The starting design was a nanobody modelled against a centromere protein C-like sequence from Bifurcata, possibly a single domain of that protein.

Target sequence: MYSFSAFVTDCVSSSNSHLLFISDDTVSIYKHLNTPFFSAGKLILKPLKEKGFQYSHTDTLVYHISCGKLLLTLYDQCYRLTAGDYFFIPPGNVYNIRNLLNKECVVFFTQMKGSRSENS

Starting nanobody: QVQLQESGGGLVQAGGSLRLSCATSTHISSIYYMAWFRQAPGKEREFVAVLRTSDGSTDYANSVKNRFTISRDNAKNTVYLQMNSLKPEDTAVYYCAALNSPDLVGLDEDDINWGQGTQVTVSS

A model of the two together, with the target as the first chain:
Amino acid sequence: MYSFSAFVTDCVSSSNSHLLFISDDTVSIYKHLNTPFFSAGKLILKPLKEKGFQYSHTDTLVYHISCGKLLLTLYDQCYRLTAGDYFFIPPGNVYNIRNLLNKECVVFFTQMKGSRSENS
Amino acid sequence: QVQLQESGGGLVQAGGSLRLSCATSTHISSIYYMAWFRQAPGKEREFVAVLRTSDGSTDYANSVKNRFTISRDNAKNTVYLQMNSLKPEDTAVYYCAALNSPDLVGLDEDDINWGQGTQVTVSS
């Protein structure tokens, strides 16, 4: 449970700070916000690289392209998307995103956390 | 759950080298990513290096690129961090981590198994 009263900084993150940074040879990921219900941050897709076919078991991943152009593959459908576009990935659905440009593609994300089996 | 035990930390002079080890309780191939993080006093825990177990690809934080190398020995269920050209700013507790998510965007605190950490101190 977050409270606004005395700890406004728990609700705010600047672009030059983050809760978690991790990178592999295709993406850099900055998580800026994290609560029991969601997380949010940005994904940088490196030039001409693809994230690879991945999925979340329980979470919905909502993406907003801030900069660049990418190819979304969701199941057997392909979508060419550019800055300003949105897409989301329902739980359990395999997807891939490929950077179509020889420059960084910046994508903001929100991870909407689903029910976890730790309660059962 | 995966249990991780780091070793190899210690005191070293600037310009020196150390190799950290992280023994895992399971086959490394059953874990999606193995990573190293570090935490200096009064600072947030920060990413150092990652290895994707499926294909062995690696990446590093800019501050350690070309000086540190993550590697593995599957037969020994061990991940290594070779640290060369050490600087005083590399002083920190180093943590091994198993990242149990196939999608790094979806990685949650419950998906990370942390080791207990090993102290690295670099003196000038």

Residues are numbered sequentially along each chain, with no antibody numbering scheme. Every structure and outcome described here was computed, and no binding was measured.

The nanobody lay across several target strands and their adjoining loops. Its framework residues Phe37 and Phe47 covered the target strand from Leu20 to Ser23. In CDR2, Arg52 formed salt bridges with target Asp24 and Asp25, while the binder's Asp59 engaged target Ser23 and Lys46. CDR3 set Leu99, Leu104 and Val105 against hydrophobic strand residues, and its Asp103 and Asp108 paired with basic target side chains.

## Trial 1: V105L

V105L was predicted to stabilize the complex greatly. In CDR3, Val105 had rested against target Ile29, Leu61 and Phe109, with a backbone hydrogen bond to Lys31. Leucine kept Phe109 and exchanged the others for Tyr63 and Lys51, suggesting that its longer side chain fitted this largely hydrophobic patch better. Binder Tyr33 also gained a hydrogen bond and close contact with target Asp24, while hydrogen bonds to target Tyr95 and Gln111 disappeared. The variant became the current lead.

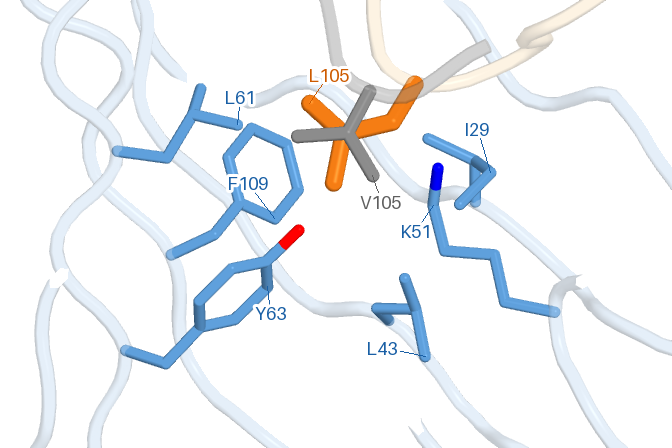
V105L beside target Ile29, Lys51, Leu61, Tyr63 and Phe109, with the old side chain gray, the new one orange and target residues blue. Each close-up shows one of several predicted models, with close polar atoms joined by dashes; some don't hold up in repeat predictions, and the text doesn't count them.

## Trial 2: P102R

With P102R, predicted affinity fell. Proline and arginine at this CDR3 position both only grazed target Gln54, so the added charge found no partner. Contacts shifted modestly around binder Phe37, Phe47 and Leu105. Proline may have helped by restraining the loop, and it was retained.

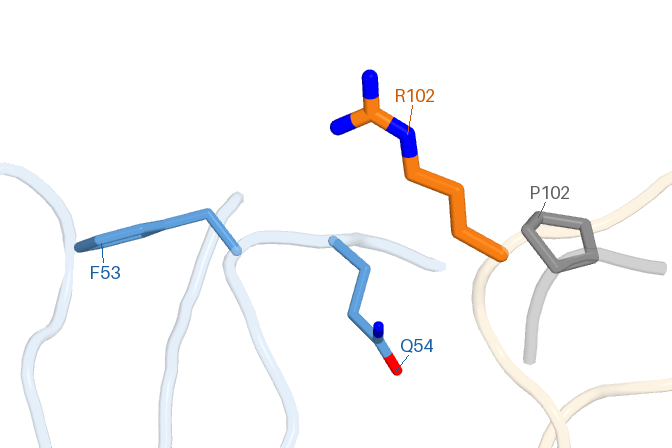
P102R near target Phe53 and Gln54.

## Trial 3: L104M

L104M was predicted to be very harmful. Leu104 of CDR3 had nestled against target Ile22 and Asp24, but with methionine the nanobody could not be placed reliably. Both side chains are hydrophobic, so leucine's branched, less flexible shape probably mattered.

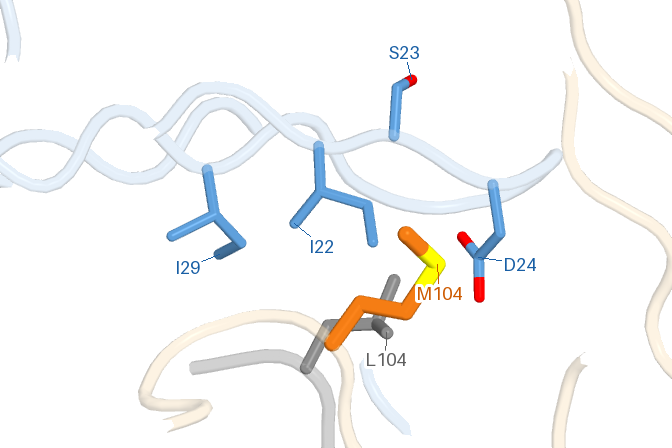
L104M overlaid on the earlier pose, among target Ile22, Ser23, Asp24 and Ile29.

## Trial 4: L99S

Predicted affinity dropped steeply with L99S. Leu99 in CDR3 had only brushed target Ile22, yet the serine variant had no dependable binding geometry. So light a contact does not explain the loss; leucine may also have supported the loop itself.

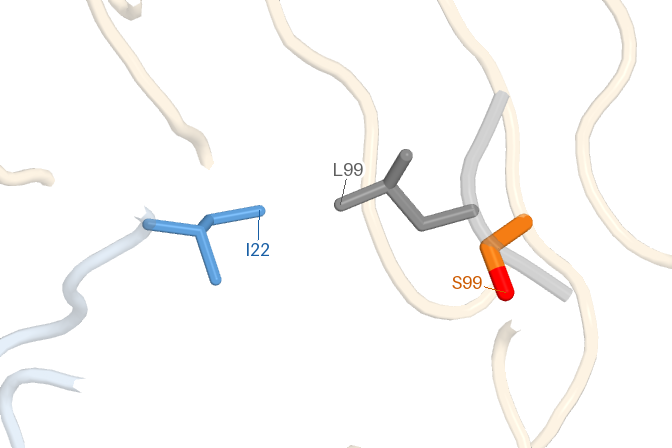
L99S overlaid on the earlier pose, beside target Ile22.

## Trial 5: T58I+G106P+D108L

T58I+G106P+D108L was predicted to destabilize the complex severely, and its arrangement became uncertain. Binder Thr58 and Gly106 had been at the fringes of target Asp25 and Gln111, respectively, while Asp108 had formed a salt bridge with target Lys113. Leucine removed that charge and proline restricted the CDR3 backbone, but their effects could not be separated. The current lead was unchanged.

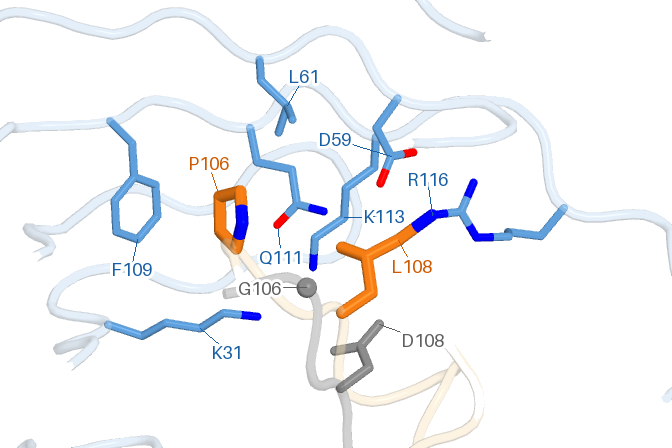
G106P and D108L near target Leu61, Gln111, Lys113 and Arg116.

## Trial 6: G106H

G106H was predicted to be harmless, leaving affinity about level. Where glycine had scarcely reached target Gln111, histidine leaned on target Leu61. Binder Leu99 and Leu104 also settled against target Ile22 and Ser23, respectively. The position evidently had room for a side chain, but these extra contacts brought no clear benefit, and glycine stayed.

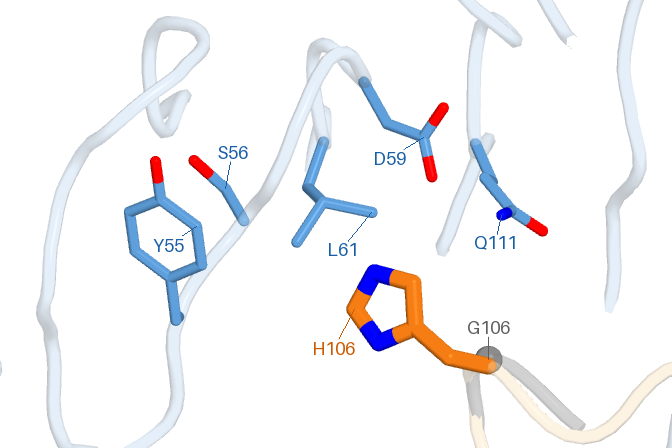
G106H near target Ser56, Asp59, Leu61 and Gln111.

## Trial 7: T58I

On its own, T58I lowered predicted affinity. Threonine in CDR2 had just skimmed target Asp25, and isoleucine made no lasting contact. Binder Ser57 gained a hydrogen bond to that aspartate and Leu99 met target Ile22, but binder Asp59 lay less closely against target Ser23. A polar residue may have suited this edge better, so threonine was kept.

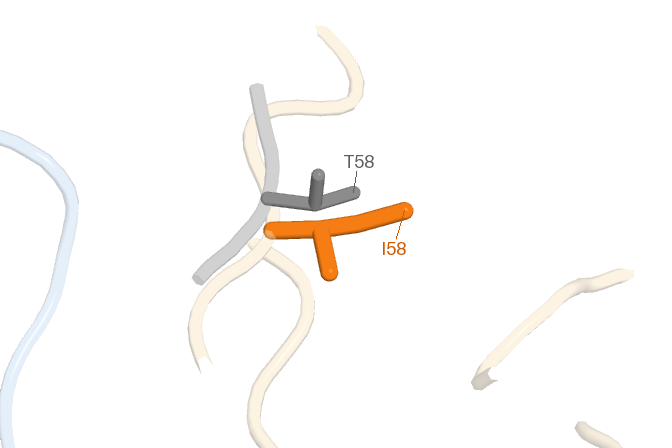
T58I, with no target residue close enough to be drawn.

## Trial 8: D59A

D59A was predicted to weaken binding greatly. The binder's Asp59, in CDR2, had supplied a hydrogen bond to target Ser23 and a salt bridge to target Lys46. Alanine could make neither and kept only the contact with target Asp24, from which binder Tyr33 also loosened. The carboxylate appeared to be an important polar anchor.

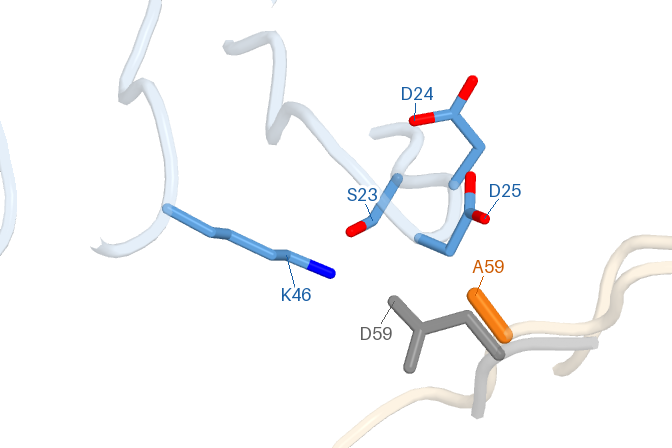
D59A beside target Ser23, Asp24, Asp25 and Lys46.

## Trial 9: Y33F

Y33F was predicted to be strongly harmful. Tyr33 in CDR1 had lain against target Asp24 and hydrogen-bonded to it, whereas the phenylalanine variant yielded no trustworthy complex. Since the edit removed only the hydroxyl, that hydrogen bond was the likeliest explanation.

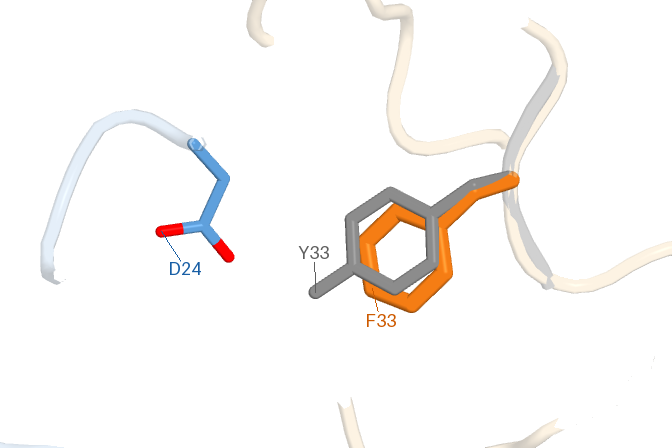
Y33F overlaid on the earlier pose, beside target Asp24.

## Trial 10: Y33N+L104T+L107I

Predicted affinity fell sharply with Y33N+L104T+L107I, and the nanobody's position was unresolved. The edits shortened the side chain that reached target Asp24, put a small polar residue at the contact with target Ile22, and added branching beside the backbone that bonded to target Lys31. Any of these could have contributed, and none was kept.

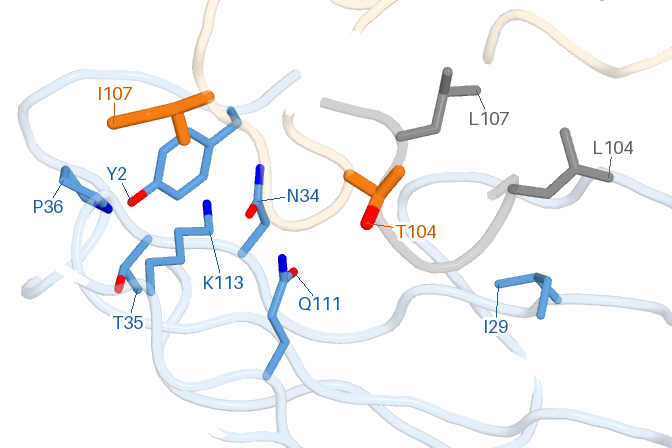
L104T and L107I overlaid on the earlier pose, with target Ile29, Gln111 and Lys113 among the residues drawn.

## Trial 11: L107T

L107T was predicted to destabilize the complex markedly, leaving no well-defined binding mode. Leu107 of CDR3 had engaged target Lys31 through a backbone hydrogen bond, which threonine could in principle also form. The contacts therefore left the result unexplained, although branching close to the backbone, shared by threonine and isoleucine, may have disturbed the loop.

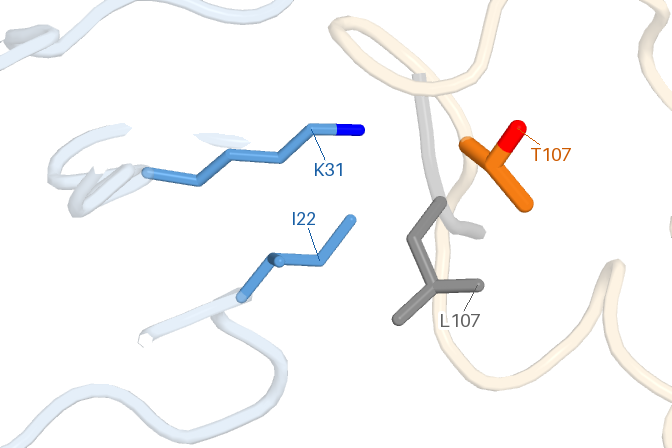
L107T near target Ile22 and Lys31.

## Trial 12: S57T+L104P+D108N

S57T+L104P+D108N was predicted to do substantial harm, and no reliable placement emerged. Binder Ser57 had been only marginally in touch with target Asp25. Proline replaced the leucine lying against target Ile22 and Asp24, while asparagine removed the charge paired with target Lys113. The sensitivity of position 104 made proline a plausible cause, but it was not tested alone.

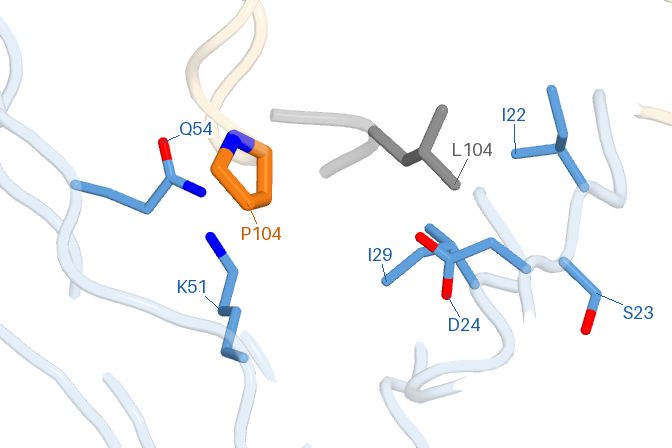
L104P overlaid on the earlier pose, near target Ile22, Ser23, Asp24 and Ile29.

## Trial 13: L105D

L105D brought a large fall in predicted affinity. Leucine had fitted against target Lys51, Tyr63 and Phe109; with aspartate, the model could not settle on an arrangement. Burying a carboxylate among aromatic rings is costly, and the nearby lysine apparently did not compensate.

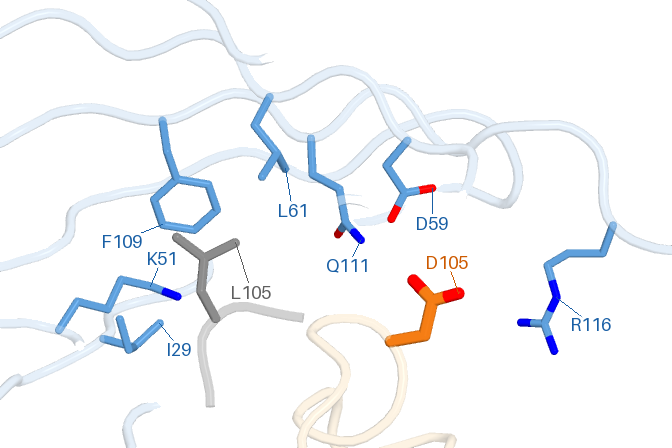
L105D overlaid on the earlier pose, near target Ile29, Lys51, Leu61 and Phe109.

## Trial 14: S101N

S101N was predicted to be helpful. Neither serine nor asparagine at this CDR3 position held a persistent contact with the target, so the interface offered no direct explanation. An effect on loop shape was possible. The variant, carrying V105L+S101N, became the current lead.

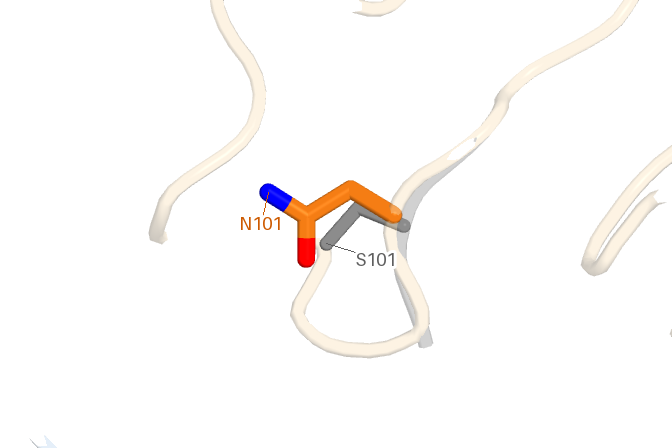
S101N, with no target residue near enough to be drawn.

## Trial 15: D103S+L105K+D108T

With D103S+L105K+D108T, predicted affinity fell heavily and the binding geometry became doubtful. Serine could not reproduce the salt bridge from binder Asp103 to target Lys51, and lysine brought a positive charge to the hydrophobic site beside that same residue. Binder Asp108 had no stable target partner in the current lead. The first two edits were the more obvious suspects, though neither was isolated.

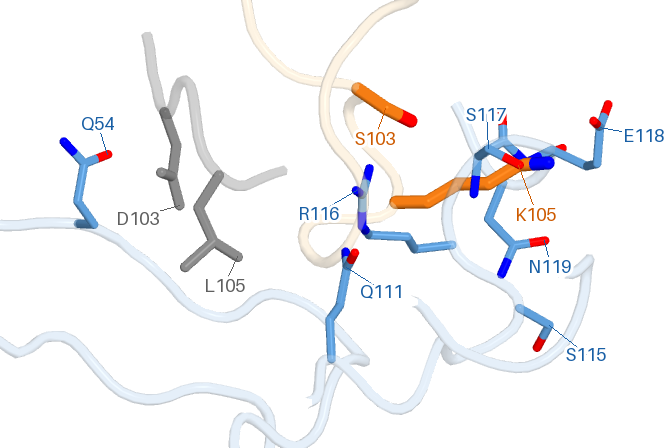
D103S and L105K overlaid on the earlier pose, with target Gln54, Gln111 and Arg116 among the residues drawn.

## Trial 16: R52K+D55T+G106L

R52K+D55T+G106L was predicted to stabilize the complex. In CDR2, Lys52 preserved arginine's salt bridges to target Asp24 and Asp25 and lay more snugly against Asp24. Thr55 made no regular contact but removed a negative charge close to target Asp25. In CDR3, Leu106 reached target Ser56, Leu61 and Gln111, a surface glycine had left mostly bare, and Pro102 regained a backbone hydrogen bond to target Gln54. Reduced repulsion and fuller packing were both plausible, but no single edit could be credited. All three entered the current lead.

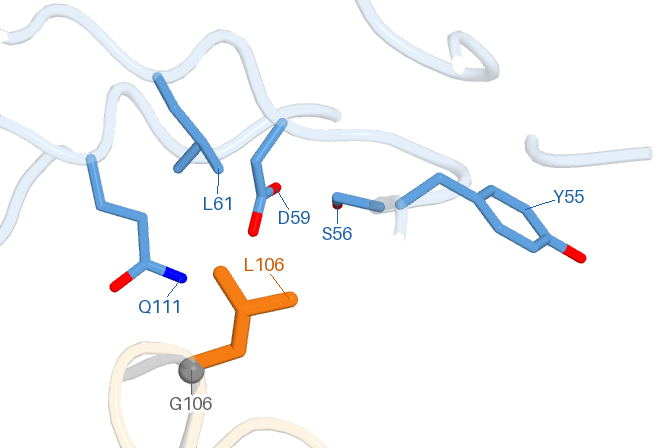
G106L beside target Ser56, Leu61 and Gln111.

## Trial 17: S57R+L105F+L106Q

S57R+L105F+L106Q was predicted to be much weaker than the current lead. Binder Arg57 replaced serine's hydrogen bond to target Asp25 with a salt bridge, but approached the like charge of target Lys49. Phe105 added target Leu43 and Leu61 to leucine's contacts. Gln106 hydrogen-bonded to the target's Asp59 and kept Leu61, while losing Ser56 and Gln111. Repulsion, crowding or lost packing may have outweighed the new interactions, and the edits were discarded.

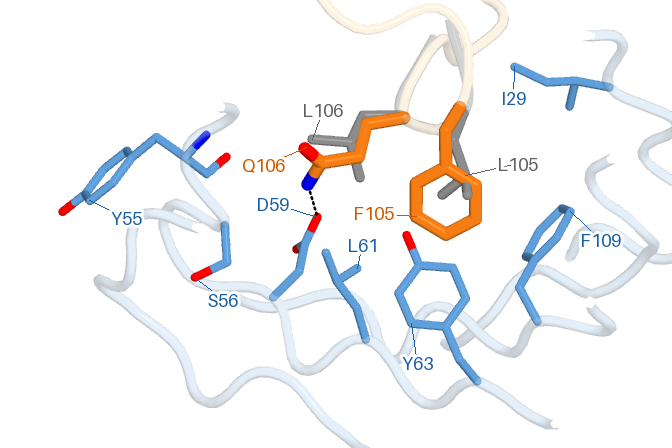
L105F and L106Q among target Ser56, Asp59, Leu61, Tyr63 and Phe109.

## Trial 18: Y33W+S57G+L105V

Y33W+S57G+L105V was predicted to destabilize the complex greatly, and the nanobody shifted. Trp33 still touched target Asp24 but lacked tyrosine's hydrogen bond, and Gly57 lost hold of target Asp25. Val105 kept target Phe109 and bonded through its backbone to Lys31, but gave up Lys51 and Tyr63. Binder Asp108 recovered its salt bridge to target Lys113, while Leu104 left target Asp24. The result agreed with the earlier single edits at positions 33 and 105, without apportioning the loss.

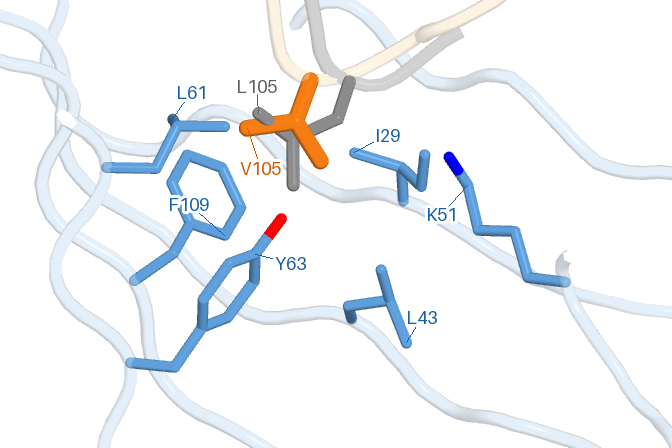
L105V near target Lys51, Leu61, Tyr63 and Phe109.

## The final design

The best design was the lead from trial 16, carrying R52K+D55T+S101N+V105L+G106L. It had a confidently modelled interface and was predicted to bind far better than the starting nanobody.

Final nanobody: QVQLQESGGGLVQAGGSLRLSCATSTHISSIYYMAWFRQAPGKEREFVAVLKTSTGSTDYANSVKNRFTISRDNAKNTVYLQMNSLKPEDTAVYYCAALNNPDLLLLDEDDINWGQGTQVTVSS

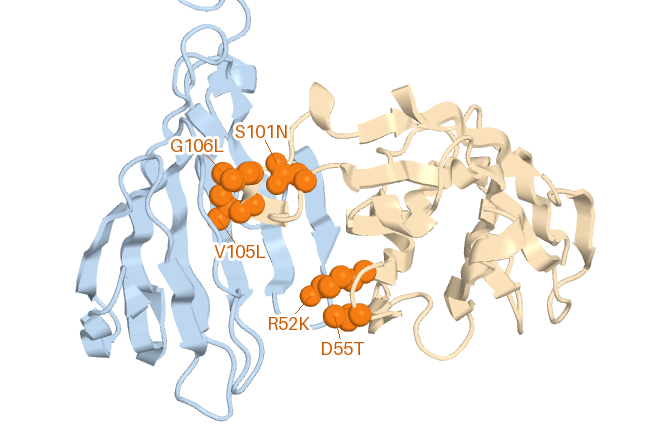
The whole final complex, with the target pale blue, the binder pale orange and the side chains that differ from the start as orange spheres.

Against this target, the predictions favored a closely fitted hydrophobic CDR3. Leucine was preferred at binder position 105, against target Lys51, Tyr63 and Phe109, and at 104, against target Ile22. Leucines at 99 and 107 and proline at 102 were worth keeping despite modest contacts. Leu106 was supported only as part of a combination, and Asn101 helped for reasons the contacts did not show. Framework Phe37 and Phe47 covered the target's Leu20 to Ser23 strand, although neither was varied.

Around the target's acidic Asp24 and Asp25, the favored binder offered the hydroxyls of Tyr33 and Ser57 and a positive charge at 52, with neutral threonines at 55 and 58. Binder Asp59 supplied a carboxylate for target Ser23 and Lys46, and Asp103 another for target Lys51. The predictions argued against placing a charge at 105, making 99 or 107 small and polar, or stripping the polar groups from 33 and 59. Even conservative substitutions could be costly, and additional contacts alone did not ensure higher predicted affinity.